Designing a nanobody against an Aha1-like domain

The target was the Activator of Hsp90 ATPase homologue 1/2-like C-terminal domain-containing protein from Phyllobacteriaceae.

Target sequence: MTVAHEKIEIERIFEAPVALVWRAWSDPALRERWQNPSSSWTMVFENYDQRSGGTEVCHCGPGDEMTVHFTSHYPEVVPEKRIVFTTVTADNENVASVAATSVEFEETGGKTQMRFVESIAFIDGRENLADRTMGPKASIDKLAEVIEAETAKEPRHAG

Starting nanobody, numbered sequentially: EVQLVESGGGLVQPGGSLRLSCTASGMIDYIIAMGWYRQAPGNQRELAATIIFRGLKRYADSVKGRFTISRDKNTVYLQMNSLKPEDTAVYYCHLLALLTPTEEEEYWGQGTQVTVSS

Backbone model:
């Protein structure tokens, strides 16, 4: 029986204005596109309230078996600047991890720099770092594809 | 191209042990799920054990406490202890992966016979 602690830090530059990158983090339809690991999986957000003092619950799993649950609280949300939140990840009733995460955004020259920092407590090896080494990184790689696709939809400005 | 290379299996007496392994080769950005499904004659293919995203482990109720799944990079292992005749089946390695952030693919191994017989 062991609680293990880890820290994950990712910095990423997106070729997009901060308003778009923010929308990818705040719009549940866009979040589903990059946070759902597979098109054959179902991901459903409940009580979605991503604002300072808000909460959310997300259920995820293969087919109709949504046995993975994410319960999040949002101590601070500053639009287009910062999201600070906690997440409890559970396999049905069994808590696998507890995380505290901050995501910060800075726009420079039409590009957005994002700094993602997550501190995690893993409970009893129900989830572990070796199997998660690509976890947030894989999701953030998918986020980049969503942002690129949404950028292609933006009308060009005249002059 | 992704290839699954399976090993292990065979014939054992009840109460015996076997260890299966499966290695995925090729370019894979992320493993969504990797594990083992099994199919006994006359039955549908059913989950035995899998490791899904975030490293969460899933077991069929019938194997809990006897089977242990583990992963080392692109190789998944199934340690099968206290084997019973009802564990007799063909065991298929299963991989659900992102080859790139936008290319999701599912792969199945050729299958490995496990026979538990006195």
């Amino acid at each position: 029986m062991t609680v293990a602690h880890e820290k994950i830090e990712i910095e990423r530059i997106f070729e997009a204005p901060v308003a778009l990158v923010w929308r990818a983090w705040s719009d549940p339809a866009l979040r589903e596109r990059w946070q759902n690991p597979s098109s054959s999986w179902t991901m459903v957000f409940e009580n979605y309230d991503q604002r300072s003092g808000g909460t959310e619950v997300c259920h995820c799993g293969p087919g109709d078996e949504m046995t993975v649950h994410f319960t999040s609280h949002y101590p601070e949300v500053v639009p287009e600047k910062r999201i600070v939140f906690t997440t409890v990840t559970a396999d049905n009733e069994n808590v696998a991890s507890v995380a505290a995460t901050s995501v910060e955004f800075e726009e420079t020259g039409g590009k957005t720099q994002m700094r993602f920092v997550e501190s995690i407590a893993f409970i009893d090896g129900r989830e572990n770092l070796a199997d998660r080494t690509m976890g947030p990184k894989a999701s953030i790689d998918k986020l980049a594809e969503v942002i690129e696709a949404e950028t292609a939809k933006e009308p060009r400005h005249a002059g | 191209e992704v290839q699954l290379v399976e090993s292990g299996g065979g014939l054992v007496q009840p109460g015996g042990s076997l260890r299966l392994s499966c290695t995925a080769s090729g370019m894979i950005d992320y493993i969504i799920a990797m594990g083992w499904y099994r199919q006994a004659p006359g039955n549908q293919r059913e989950l035995a054990a899998t490791i899904i995203f975030r490293g969460l482990k899933r077991y069929a109720d019938s194997v809990k406490g006897r089977f242990t799944i583990s992963r080392d990079k692109n190789t998944v292992y199934l340690q099968m202890n206290s084997l019973k005749p009802e564990d007799t089946a063909v065991y298929y390695c299963h991989l659900l992966a992102l080859l790139t952030p936008t290319e999701e693919e599912e792969y199945w191994g050729q299958g490995t016979q496990v026979t538990v017989s006195s």

All structures and binding effects below were computed, and none should be taken as an experimental result.

1. The mutant with I32V and G55P had far weaker predicted binding and was dropped. Binder Ile32 in CDR1 had rested against target Pro37, Ser38 and Trp41, while Gly55 in CDR2 only grazed the target. Valine offers less surface and proline restricts the backbone, but without a reliable pose neither could be singled out.

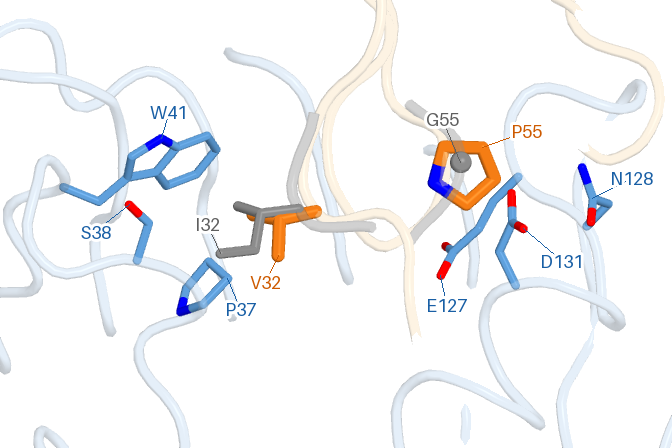
G55P and I32V near target Pro37, Trp41, Glu127 and Asp131, with old side chains gray, new ones orange and target residues blue. Dashes in these pictures mark polar contacts in a single prediction; the text counts only contacts that most of the models share.

2. R58E in CDR2 and P101Q in CDR3 were predicted to be tolerated, without a gain, so the starting design stayed. Binder Glu58 hydrogen-bonded to target Thr67, which arginine had hardly reached. Gln101 kept proline's contact with target Glu145 but lost Asp141 and Lys142. Gains and losses may have cancelled.

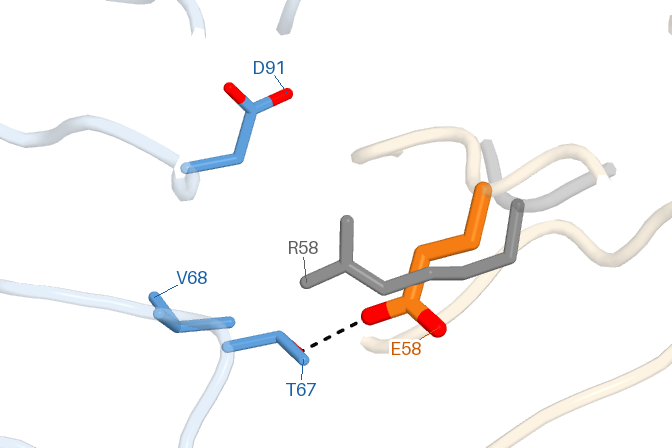
R58E beside target Thr67, Val68 and Asp91.

3. I32W with R58K was expected to reduce affinity sharply and was not kept. Binder Trp32 reached target Pro37 and Ala138 but gave up isoleucine's contacts with Ser38 and Trp41, suggesting a poor fit for the large ring. Lys58 gained a salt bridge to target Asp91, while binder Arg54 lost one to target Glu127.

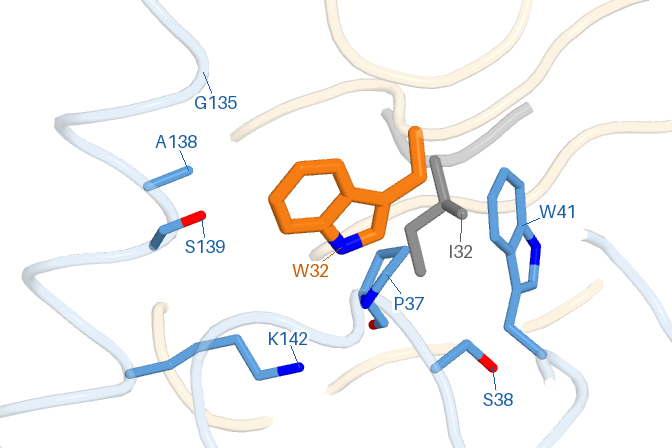
I32W among target Pro37, Ser38, Trp41 and Ala138.

4. With T102H and E104N in CDR3, the modelled interaction became much weaker, and both were discarded. Binder Thr102 had lain against target Glu145, a contact histidine lost. Glu104 had hydrogen-bonded to target Ser38 and Ser39, including the latter's backbone. The shorter, neutral asparagine bonded to Ser38 and Ser40 instead, perhaps holding this loop less well.

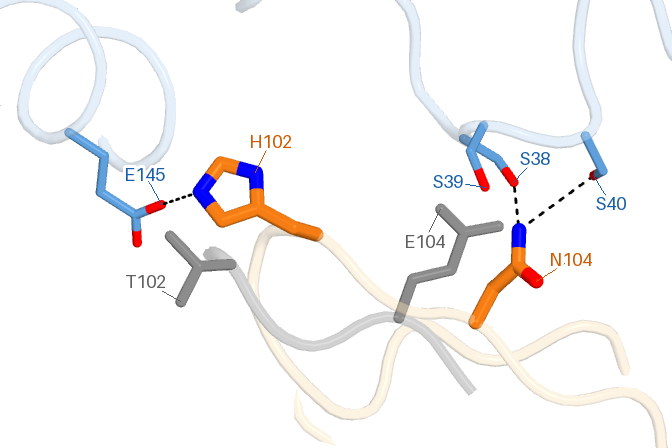
E104N and T102H with target Ser38, Ser39, Ser40 and Glu145.

5. D29S in CDR1 together with E104G was predicted to be damaging and was set aside. Binder position 29 made little contact as either residue. Gly104, having no side chain, lost all of glutamate's hydrogen bonds to the target serines, which seemed the likelier cause.

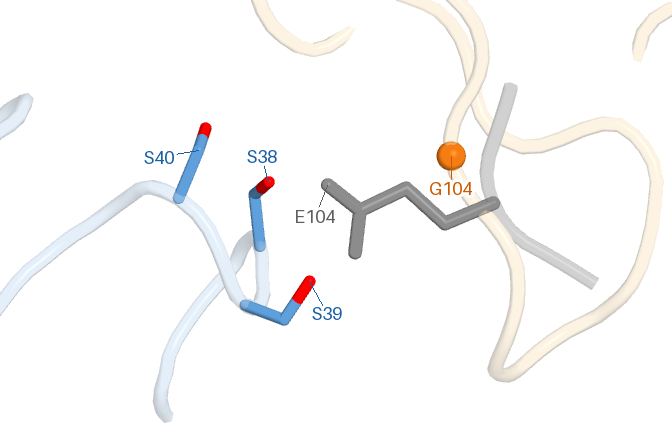
E104G beside target Ser38, Ser39 and Ser40.

6. R54E and R58F, both in CDR2, were expected to enhance affinity, and this mutant became the best design so far. Binder Arg54 had formed a salt bridge with target Glu127 but sat near the positive Arg132. In a shifted pose, Glu54 touched target Glu127 and bonded to the Asn128 backbone, while Phe58 lay against target Glu65 and Thr67. Relief of charge repulsion and the ring's broad surface could each have helped.

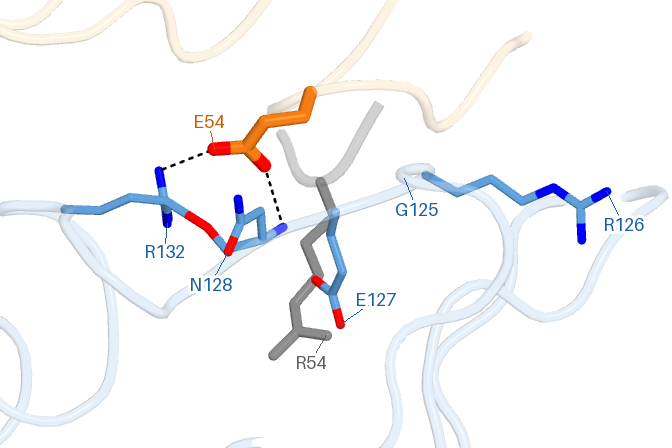
R54E near target Glu127, Asn128 and Arg132, with the old binder laid onto the new pose.

7. Predicted binding was weaker with D29L and I52L, and neither was retained. In the best design so far, binder Asp29 hydrogen-bonded to target Thr133, which a leucine side chain cannot do. Leu52 in CDR2 kept isoleucine's contact with target Trp41 but lost Val68. The pose also moved, obscuring each replacement's share.

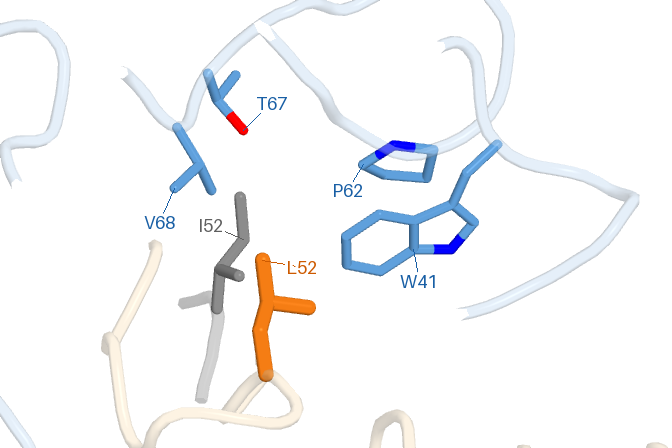
I52L with target Trp41, Pro62, Thr67 and Val68.

8. I52F and E54Q were predicted to be highly damaging and went no further. Binder Phe52 added target Pro62 and Thr67 to isoleucine's contacts, and Gln54 traded the bond to target Asn128 for a backbone bond to Asp131. Although binder Ile32 lost target Met134, the contacts did not explain so large a decline.

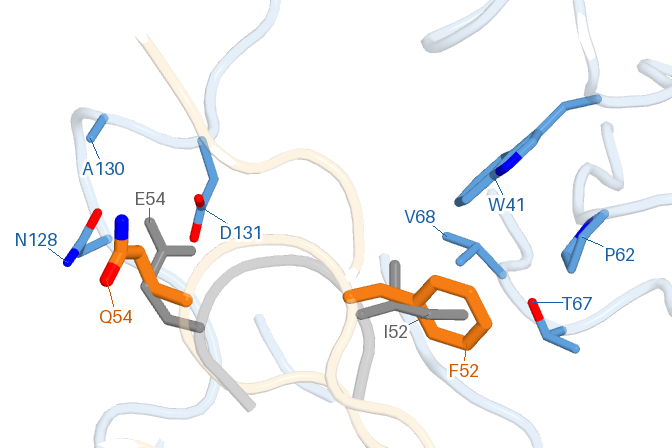
E54Q and I52F near target Trp41, Pro62, Val68, Asn128 and Asp131.

9. Y30Q in CDR1 and L96I in CDR3 made the modelled interaction far weaker and were rejected. Binder Tyr30 had covered target Met134, and Leu96 had touched target Trp41. Losing an aromatic ring or moving a side-chain branch could disturb these hydrophobic contacts, but the mutant gave no dependable pose to check.

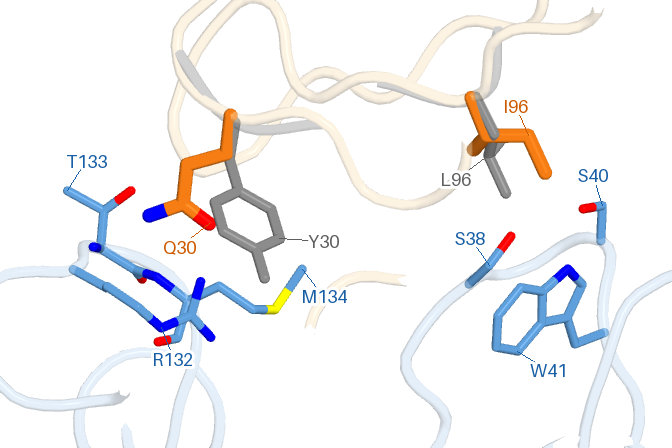
Y30Q and L96I near target Trp41 and Met134, with the mutant laid onto the earlier pose.

10. The mutant carrying F58R and L96D was expected to have reduced affinity and was dropped. As the pose shifted, binder Arg58 formed a salt bridge with target Glu65, and Asp96 left target Trp41 to hydrogen-bond with Ser38. The new polar bonds apparently did not make up for the packing that phenylalanine and leucine had supplied.

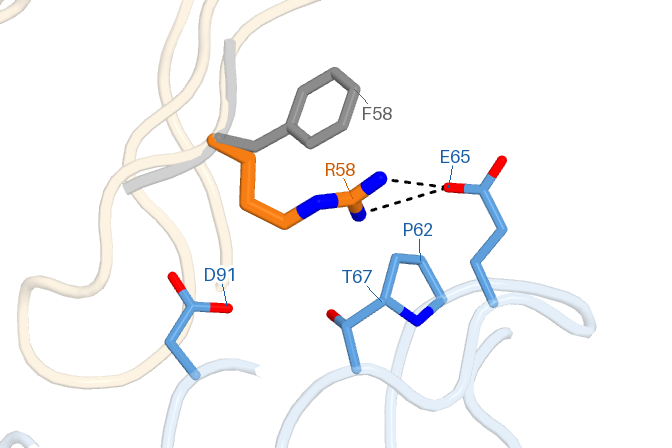
F58R near target Glu65, Thr67 and Asp91, with the old binder laid onto the new pose.

11. For L56V and F58Y in CDR2, predicted binding was much weaker, so neither was kept. Binder Leu56 had fitted against target Val68, Asp91 and Ala96, and Phe58 against Glu65 and Thr67. Valine may have been too short, or tyrosine's hydroxyl awkward to accommodate; no trustworthy pose emerged.

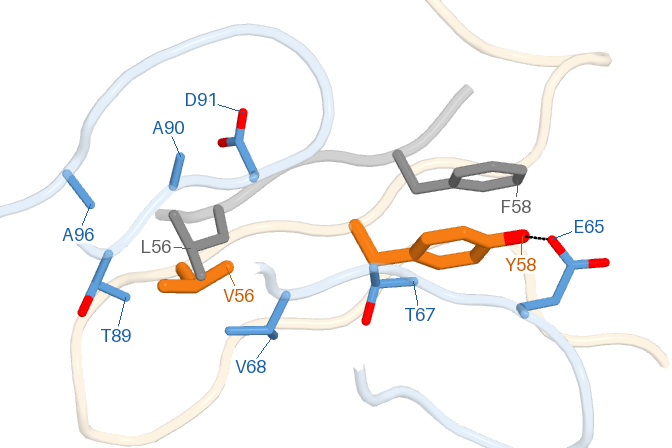
L56V and F58Y with target Glu65, Thr67, Val68, Asp91 and Ala96.

12. L56E with E104L was predicted to be severely damaging and was discarded. The complex could not be modelled with confidence. Judging from the old contacts, binder Glu56 would bring a negative charge to a partly hydrophobic site beside target Asp91, and Leu104 would forfeit the side-chain hydrogen bonds to the target's serine loop.

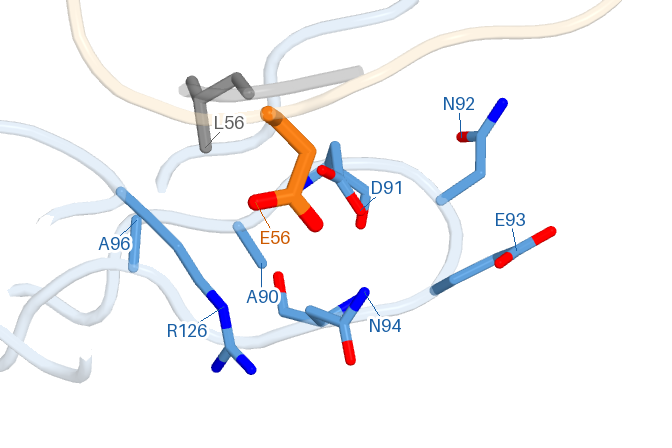
L56E near target Asp91, Ala96 and Arg126, with the mutant laid onto the earlier pose.

13. With I52L and E54T, the modelled interaction grew stronger, giving a new best design so far. The pose shifted, and binder Leu52 touched target Trp41 and Pro62. Thr54 left target Glu127 and Asn128 for Val68, which Leu52 no longer covered, and binder Tyr30 gained a hydrogen bond to target Asp141. Since I52L had also appeared in the seventh mutant, its value may depend on a small, neutral neighbour taking over that packing.

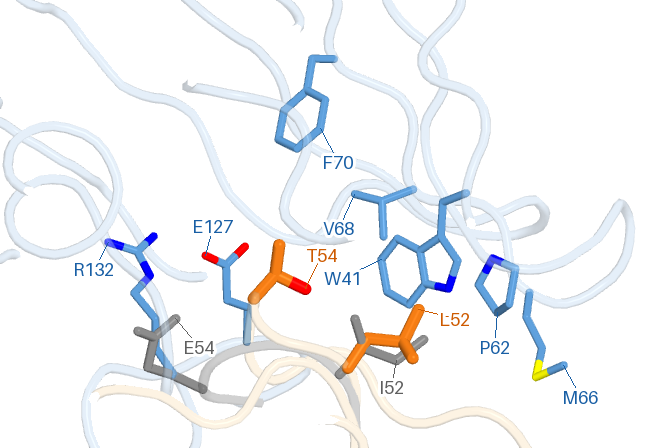
E54T and I52L near target Trp41, Pro62, Val68 and Glu127, with the old binder laid onto the new pose.

14. G55R and L56H were expected to reduce affinity greatly and were not adopted. Binder Gly55 had lain close to target Arg126 and Arg132, where another arginine might be crowded or repelled. Histidine would make Leu56's contact with target Val68 and Ala96 more polar. Both ideas remained tentative, as no convincing pose was found.

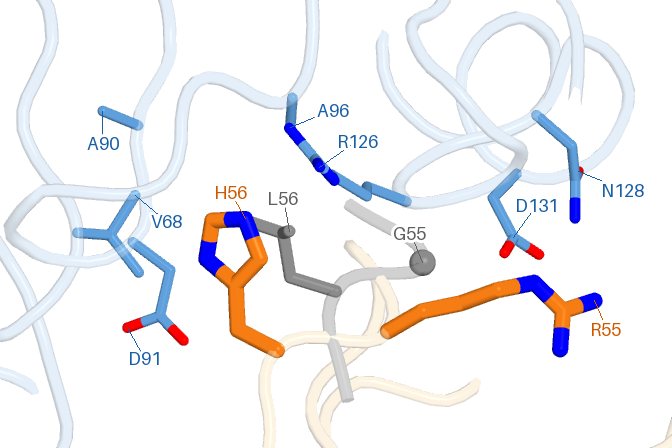
L56H and G55R near target Val68, Ala96, Arg126 and Asp131.

15. L98F and T102V in CDR3 gave far weaker predicted binding and were dropped. Binder Leu98 had nestled against target Met134 and Lys142, and Thr102 against Glu145, but both replacements only brushed the target. The ring may have fitted poorly, and valine lacked a hydroxyl to suit its acidic neighbour.

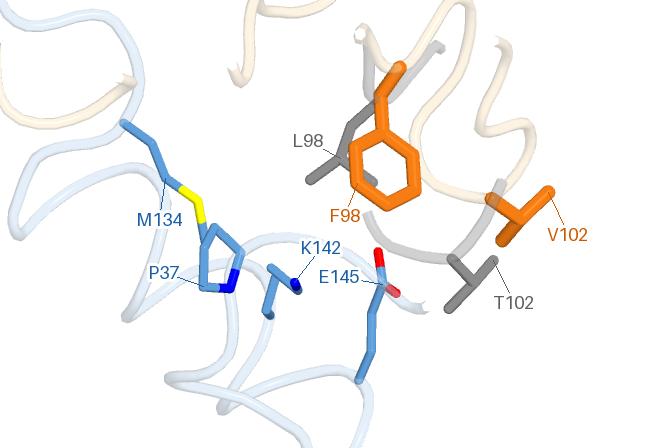
L98F and T102V with target Pro37, Met134, Lys142 and Glu145.

16. Y30L with L98K was predicted to be strongly damaging and was not kept. Binder Leu30 still touched target Met134 but lost tyrosine's contact with Ala138 and hydrogen bond to Asp141. Lys98 exchanged leucine's packing for a probably repulsive approach to target Lys142. Binder Ile32 also lost target Trp41 and Met134.

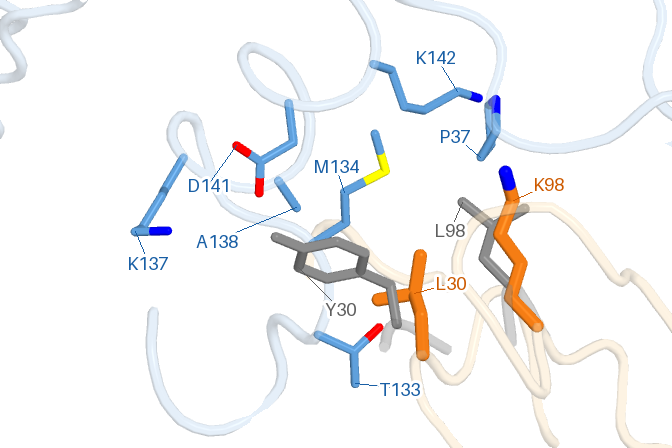
Y30L and L98K near target Met134, Ala138, Asp141 and Lys142.

The best design overall was the thirteenth mutant, which differed from the start by I52L, R54T and R58F. It had far stronger predicted binding and a confidently modelled interface.

Final sequence: EVQLVESGGGLVQPGGSLRLSCTASGMIDYIIAMGWYRQAPGNQRELAATILFTGLKFYADSVKGRFTISRDKNTVYLQMNSLKPEDTAVYYCHLLALLTPTEEEEYWGQGTQVTVSS

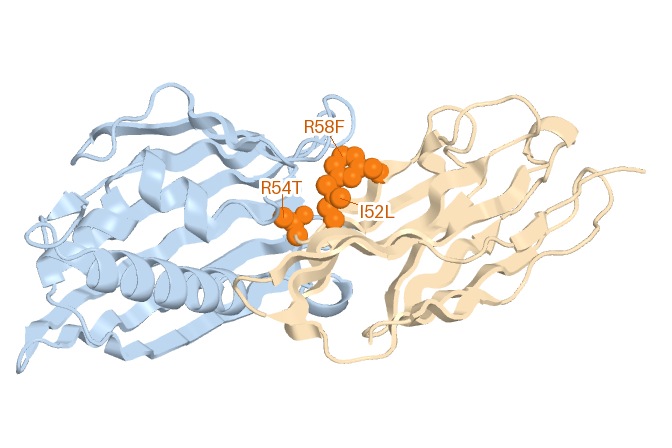
The final complex, with the target pale blue, the binder pale orange and side chains that differ from the start as orange spheres.

Because replacements came in pairs, preferences at single positions remained inferences. The predictions favored a hydrophobic core, with binder Ile32, Leu52, Phe53 and Leu96 around target Trp41, and binder Tyr30, Ile32, Phe53 and Leu98 around target Met134. Phe53 was never varied. In CDR2 they favored a small, neutral Thr54, glycine at 55, leucine at 56 against target Val68 and Ala96, and phenylalanine at 58 across target residues 65 to 68.

Polar groups were favored where they had partners: binder Tyr30 with target Asp141, Thr102 beside target Glu145, and Glu104 with target Ser38 and Ser39. The predictions argued against resizing binder residue 32, adding aromatic bulk at 52 or 98, replacing Leu56 or Glu104, and placing positive charge near target Arg132 or Lys142. New salt bridges were no guarantee of stronger predicted binding when packing was lost elsewhere.